# Shaping a minibinder against a LOG family protein

The target is a LOG family protein from a Calditrichota bacterium. Its site combines a helix bearing isoleucine and leucine, strands rich in nonpolar and aromatic side chains, and adjoining loops.

Target sequence: MNKLKIIGVMGSGNDEHLEFSEPLGKWIAESGFHLLTGGGGSGVMQVVSKTFVETKKRSGLSLGVIPGKVENRKYKSHSGYPNPWIEVPLYTHLPFSGKKGTDPLSRNHINILSADYIVVLPGSYGTISEVELALQYNKPAVGFYKNFLLLTKMNIKIPHFNKLEEVSDYILKRIKI

The starting binder has 77 residues in three helices and their loops: MLDEKELKYFKIGVASLVSFVLDTAFDLVGMPEENRQRIKSVVHDAVLAMDEDELEALEEAMKKLFKILEEVKRRRQ

Predicted structure:
Amino acid sequence: MNKLKIIGVMGSGNDEHLEFSEPLGKWIAESGFHLLTGGGGSGVMQVVSKTFVETKKRSGLSLGVIPGKVENRKYKSHSGYPNPWIEVPLYTHLPFSGKKGTDPLSRNHINILSADYIVVLPGSYGTISEVELALQYNKPAVGFYKNFLLLTKMNIKIPHFNKLEEVSDYILKRIKI
Amino acid sequence: MLDEKELKYFKIGVASLVSFVLDTAFDLVGMPEENRQRIKSVVHDAVLAMDEDELEALEEAMKKLFKILEEVKRRRQ
Repeated sequence: MNKLKIIGVMGSGNDEHLEFSEPLGKWIAESGFHLLTGGGGSGVMQVVSKTFVETKKRSGLSLGVIPGKVENRKYKSHSGYPNPWIEVPLYTHLPFSGKKGTDPLSRNHINILSADYIVVLPGSYGTISEVELALQYNKPAVGFYKNFLLLTKMNIKIPHFNKLEEVSDYILKRIKI
Repeated sequence: MLDEKELKYFKIGVASLVSFVLDTAFDLVGMPEENRQRIKSVVHDAVLAMDEDELEALEEAMKKLFKILEEVKRRRQ
């Protein structure tokens, strides 16, 4: 029942990449997976989470690994976290993400370790950090994009496709339900 | 202010609470045991580095998370 595999999605915190993020969120929902993101209130994380939760033929849950800090002796999630479409917010005391995403105090470690399979959309250094952690932890990852120039410039290689069907076929052949 | 021994016991108590609440979430979503152990290691190391105020805040966050998890379980039954 709750033994669904977990698909982690990472990408730009600013750009929504709707051509990829909307159909991906729907596919994850309809395919019987849990969704995992960093819980952010903009960009890819927001669109995928919203689309996933709003899909009617959905059996999984929307999970988020939430960065946070202590402020005035109280725990406080970073502004905009969790977005409203996170159903299971894994609050952390790990404040770093983004450019500091590989730092030992980054919540990205927990985010990557929680996923069974990872889908990478275009992004910036925060997304690069998450790809680096996926490789470090030997987590399977596939890109869903036409171009991710920053990733190529940094000589980081993962399989990638620009059509959802190709990503779907790639994952379903490799992930056991 | 807690002394060294009191702070050590507080850290152990908070780590146990975090582990319990995380296991509740992991059970809800079917998280594999290998992943659970690796995640708990990351969280444990973070707890060891925390001061008293951070530990208190984390304790409160875990209690809030547990209530959310119980609500999600009811809604999915």

All structures and outcomes here are computed predictions that no measurement has verified. Target residues are always labelled as such, and all others belong to the binder. Each step builds on the current lead, the best design so far.

## The target's helix and strands

The first step is Val43→Ile in helix 2, where valine only grazes target Ile110. The variant is predicted to behave as an improved binder and becomes the current lead. Isoleucine rests against target Ile110, its extra carbon probably closing a small hydrophobic gap.

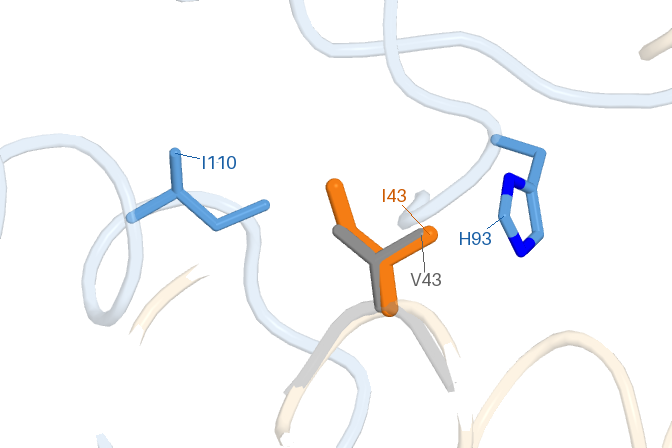
Val43→Ile beside target His93 and Ile110, with the old side chain gray, the new one orange and target residues blue. Each close-up shows one of several predicted models, with close polar atoms joined by dashes; only those that persist from model to model count as bonds in the text.

Gln37→Asp + Ile68→Val alters a helix 2 residue with no lasting target contact and a helix 3 residue lying against target Pro89. Predicted binding is down, so the current lead stays. Asp37 still has no partner, and Val68 still meets the proline. Thinner packing or aspartate's poor fit in helices could be responsible.

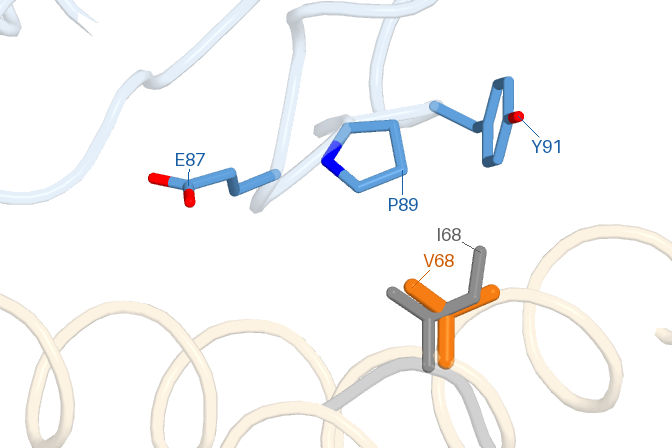
Ile68→Val near target Glu87, Pro89 and Tyr91.

Next comes Val29→Asn + Met31→Gln + Ala61→Gly. Val29, in helix 1, touches target His34 and Leu63, and its backbone hydrogen-bonds to that histidine. Loop residue Met31 meets target Ile6 and Ser114, while Ala61 in helix 3 meets target Tyr75. The changes leave a far weaker predicted binder and are dropped. No reliable placement on the target emerges, plausibly because amides and glycine replace nonpolar packing surfaces.

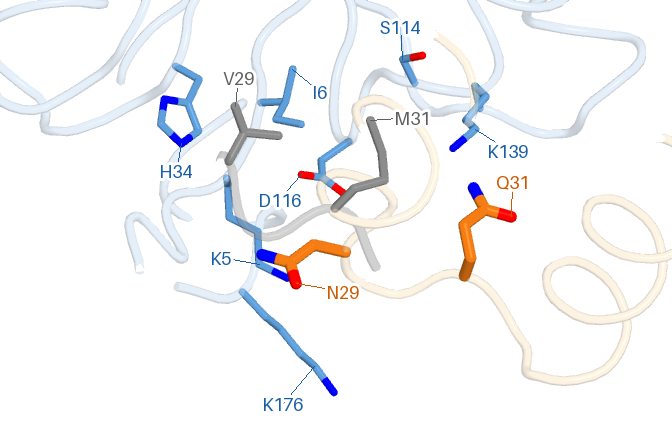
Val29→Asn + Met31→Gln, overlaid on the earlier pose, near target Ile6, His34 and Ser114.

## Along helix 3 and across to helix 2

Met62→Leu replaces a helix 3 side chain that leans on target Tyr91. Modelled binding is sharply reduced, and methionine stays. Leucine keeps no steady contact, which suggests that its branched shape cannot reach where flexible methionine does, although both are hydrophobic.

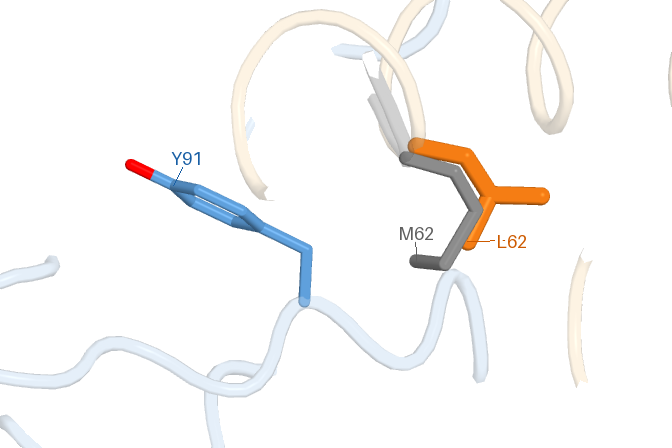
Met62→Leu beside target Tyr91.

In Leu22→Arg + Glu54→Leu, the original helix 1 leucine brushes target Leu90, and the helix 3 glutamate lies against target Val70. The variant is predicted to be a severely compromised binder and is set aside. It has no dependable pose. A charge beside a nonpolar patch may be costly, as may losing the acid at position 54.

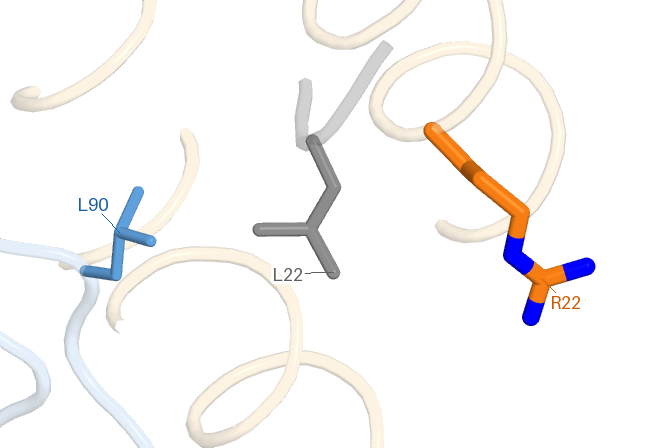
Leu22→Arg, overlaid on the earlier pose, beside target Leu90.

Glu60→Met + Leu65→Val acts on helix 3, where Glu60 skims target Lys74 and Leu65 covers target Pro89 and Leu90. Predicted binding is roughly flat, and the current lead is kept. Met60 has no steady partner, and Val65 shifts to target Tyr91. Elsewhere, gains such as Phe26 meeting target Leu90 may offset losses such as Ala57 leaving target Tyr75.

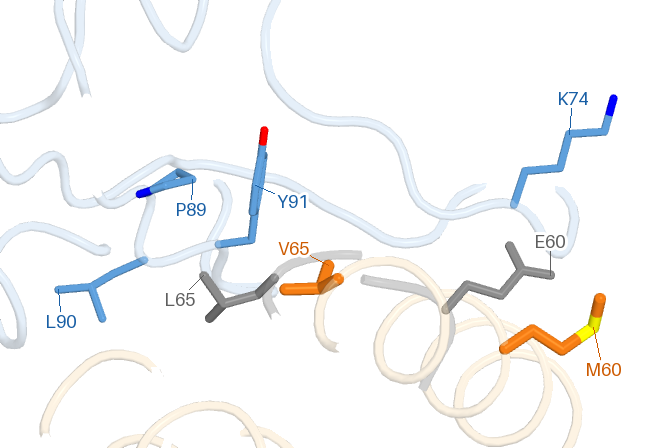
Glu60→Met + Leu65→Val with target Lys74, Pro89, Leu90 and Tyr91.

The next step is Leu28→Ala + Arg38→Lys + Ile39→Val. Leu28 in helix 1 touches target Leu61. In helix 2, Arg38 meets target Leu113 and Tyr137, and Ile39 nestles among target Ile110, Leu113 and Ser114. This leaves a weaker predicted binder, which is not kept. Ala28 scarcely reaches its partner, Lys38 loses target Tyr137 and Val39 loses target Ser114, though Ala61 gains target Tyr91. Shortening all three probably loosens the fit.

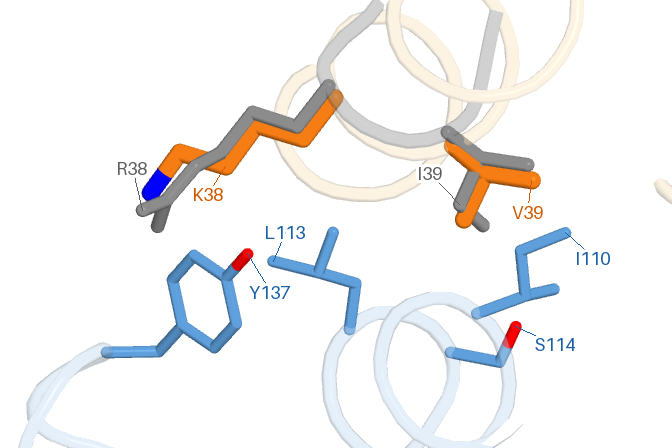
Arg38→Lys + Ile39→Val with target Ile110, Leu113, Ser114 and Tyr137.

## Around target His93 and Val70

Met50→Phe + Lys64→Arg changes a loop residue resting on target His93 and a helix 3 residue resting on target Tyr91. Computed binding improves, and both changes are carried forward. The partners stay the same, so contacts alone do not explain the gain. A flat phenyl or guanidinium group may sit better against these target rings.

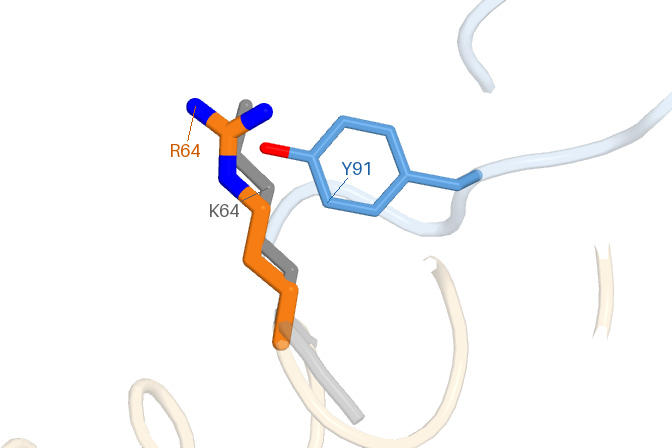
Lys64→Arg beside target Tyr91.

Val18→Ser + Glu54→Asp pairs a helix 1 position lacking steady target contact with the glutamate against target Val70. The variant is modelled as a badly compromised binder, and the current lead stands. No trustworthy pose emerges, and the old contacts do not explain so large a fall.

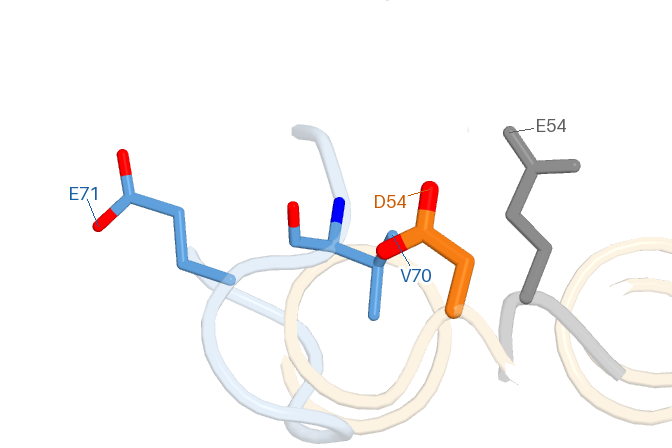
Glu54→Asp, overlaid on the earlier pose, near target Val70 and Glu71.

## The end of helix 1 and the face of helix 2

Val29→Trp + Ile43→Lys replaces the valine against target His34 and Leu63 and the isoleucine against target Ile110. Predicted binding is far down, and neither change is kept. The binder cannot be placed with confidence. Tryptophan may crowd a snug site, or lysine may bury a charge on a hydrophobic surface.

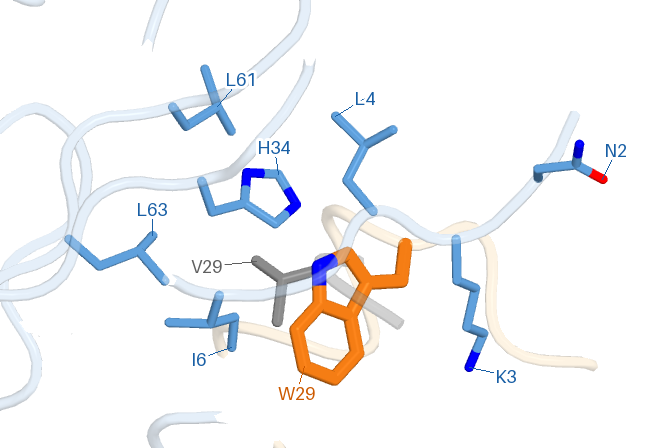
Val29→Trp among target residues including Ile6, His34, Leu61 and Leu63.

Before Arg38→Tyr + Ala46→Asn, the arginine lies along target Leu113 and the alanine just reaches target Leu94 and Leu105. The pair leaves a much weaker predicted binder and is discarded. With the pose uncertain, one can only suspect the rigid ring or the larger, polar group beside two leucines.

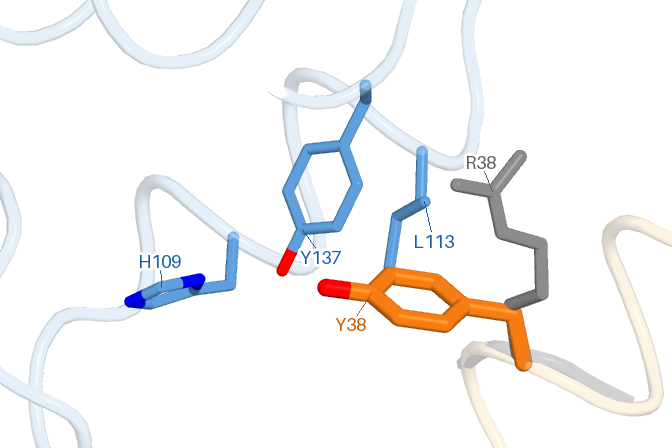
Arg38→Tyr, overlaid on the earlier pose, with target His109, Leu113 and Tyr137.

## The surface near target Tyr75 and His93

Arg38→Lys + Ala49→Lys + Glu54→Asp revisits the contacts with target Leu113 and Val70 and includes Ala49, a helix 2 residue with no steady partner. Expected binding improves, and all three changes enter the current lead. Lys38 keeps target Leu113, Lys49 grazes target Pro104, and Asp54 touches and hydrogen-bonds to target His93. Glu60 gains a hydrogen bond to the backbone of target Tyr75, while Ala57 loses target Val70 and Lys74. The new polar contacts may help. Lys38 and Asp54 each appeared in a losing combination, so a group's result is no verdict on each member.

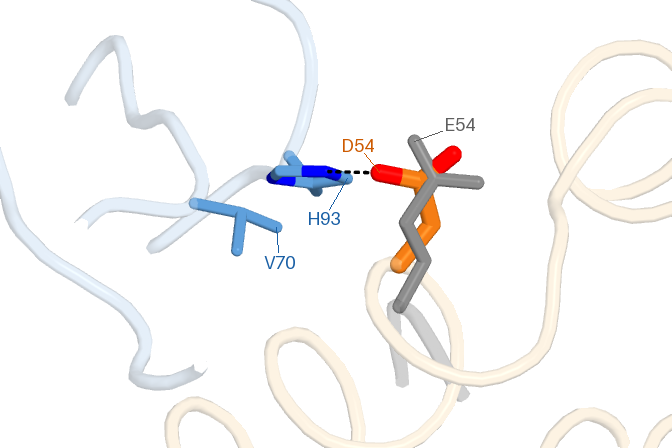
Glu54→Asp with target Val70 and His93.

Val18→Ser + Leu65→Trp changes the valine that lacks a target partner and the leucine over target Pro89 and Leu90. The variant is predicted to be an improved binder and takes over as the current lead. Ser18 makes no steady contact, whereas Trp65 spans target Tyr75, Tyr91 and Thr92. Leu22 and Ile43 gain packing, Leu28 moves to target Val88, and hydrogen bonds to target His93 and Lys139 disappear. A broad ring among tyrosines is a plausible cause, though it is not tested alone.

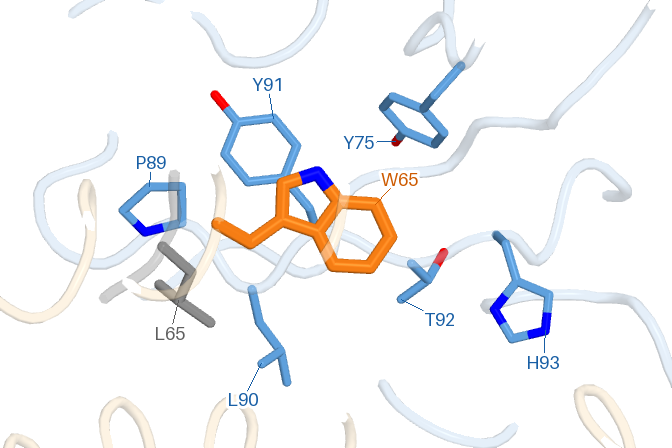
Leu65→Trp with target Tyr75, Pro89, Leu90, Tyr91, Thr92 and His93.

## The target's helix and N terminus

Ile39→Asp + Arg64→Ala replaces the isoleucine among target Ile110, Leu113 and Ser114 and an arginine now only brushing target Tyr75. Predicted binding is steeply down, so both are rejected. No convincing pose remains. Burying a carboxylate against the nonpolar helix is a likely cost, though losing arginine may contribute.

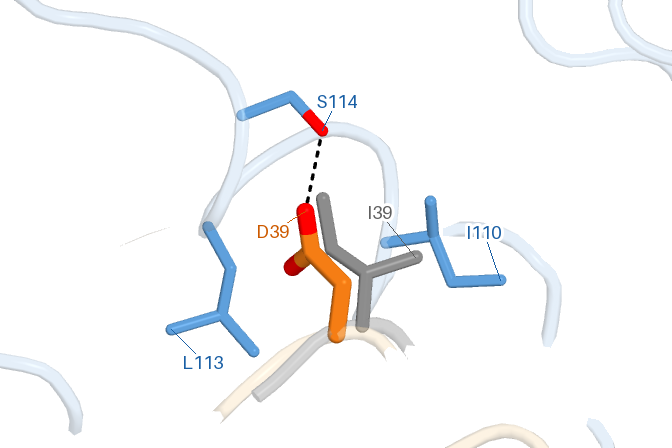
Ile39→Asp with target Ile110, Leu113 and Ser114.

Gly30→Thr alters the loop after helix 1, where glycine forms a backbone-to-backbone hydrogen bond with target Asn2. Modelled binding is greatly reduced, and glycine stays. The variant has no reliable placement, perhaps because the turn needs backbone angles that β-branched threonine adopts poorly.

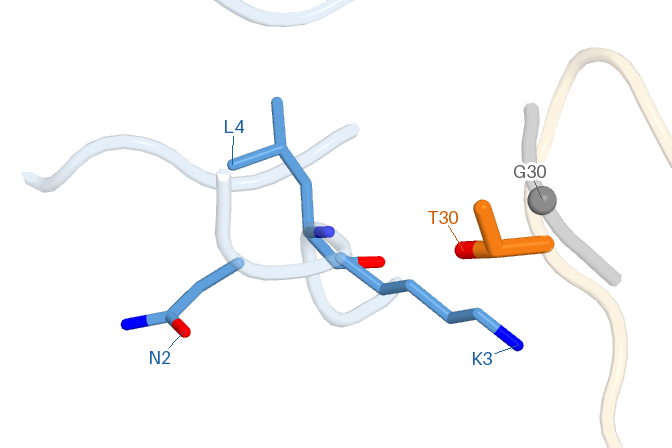
Gly30→Thr near target Asn2, Lys3 and Leu4.

## The whole interface

The best design carries Val18→Ser + Arg38→Lys + Val43→Ile + Ala49→Lys + Met50→Phe + Glu54→Asp + Lys64→Arg + Leu65→Trp. It is predicted to bind far better than the start, with a confidently modelled interface.

Final sequence: MLDEKELKYFKIGVASLSSFVLDTAFDLVGMPEENRQKIKSVIHDAVLKFDEDDLEALEEAMKRWFKILEEVKRRRQ

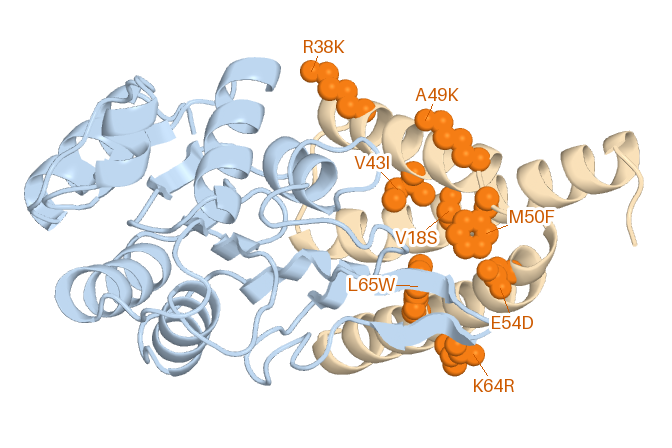
The final complex, with the target pale blue, the binder pale orange and side chains that differ from the start as orange spheres.

The predictions favor a broad, mostly hydrophobic face. Aliphatic Ile39, Val42 and Ile43 cover the helix around target Ile110, while Val29 and Met31 supply nonpolar packing at target His34 and Ile6. Aromatic side chains appear to suit positions 50 and 65, facing target His93 and the two target tyrosines, Tyr75 and Tyr91. Polar Asn35 and Asp54 add hydrogen bonds to the target backbone.

They also favor keeping glycine over threonine at position 30 and methionine over leucine at 62, although Met62 is not among the final contacts. More tentatively, since the evidence comes from combined changes, they argue against charges at 22, 39 and 43, polar or very bulky residues at 29, and trimming several packing side chains at once.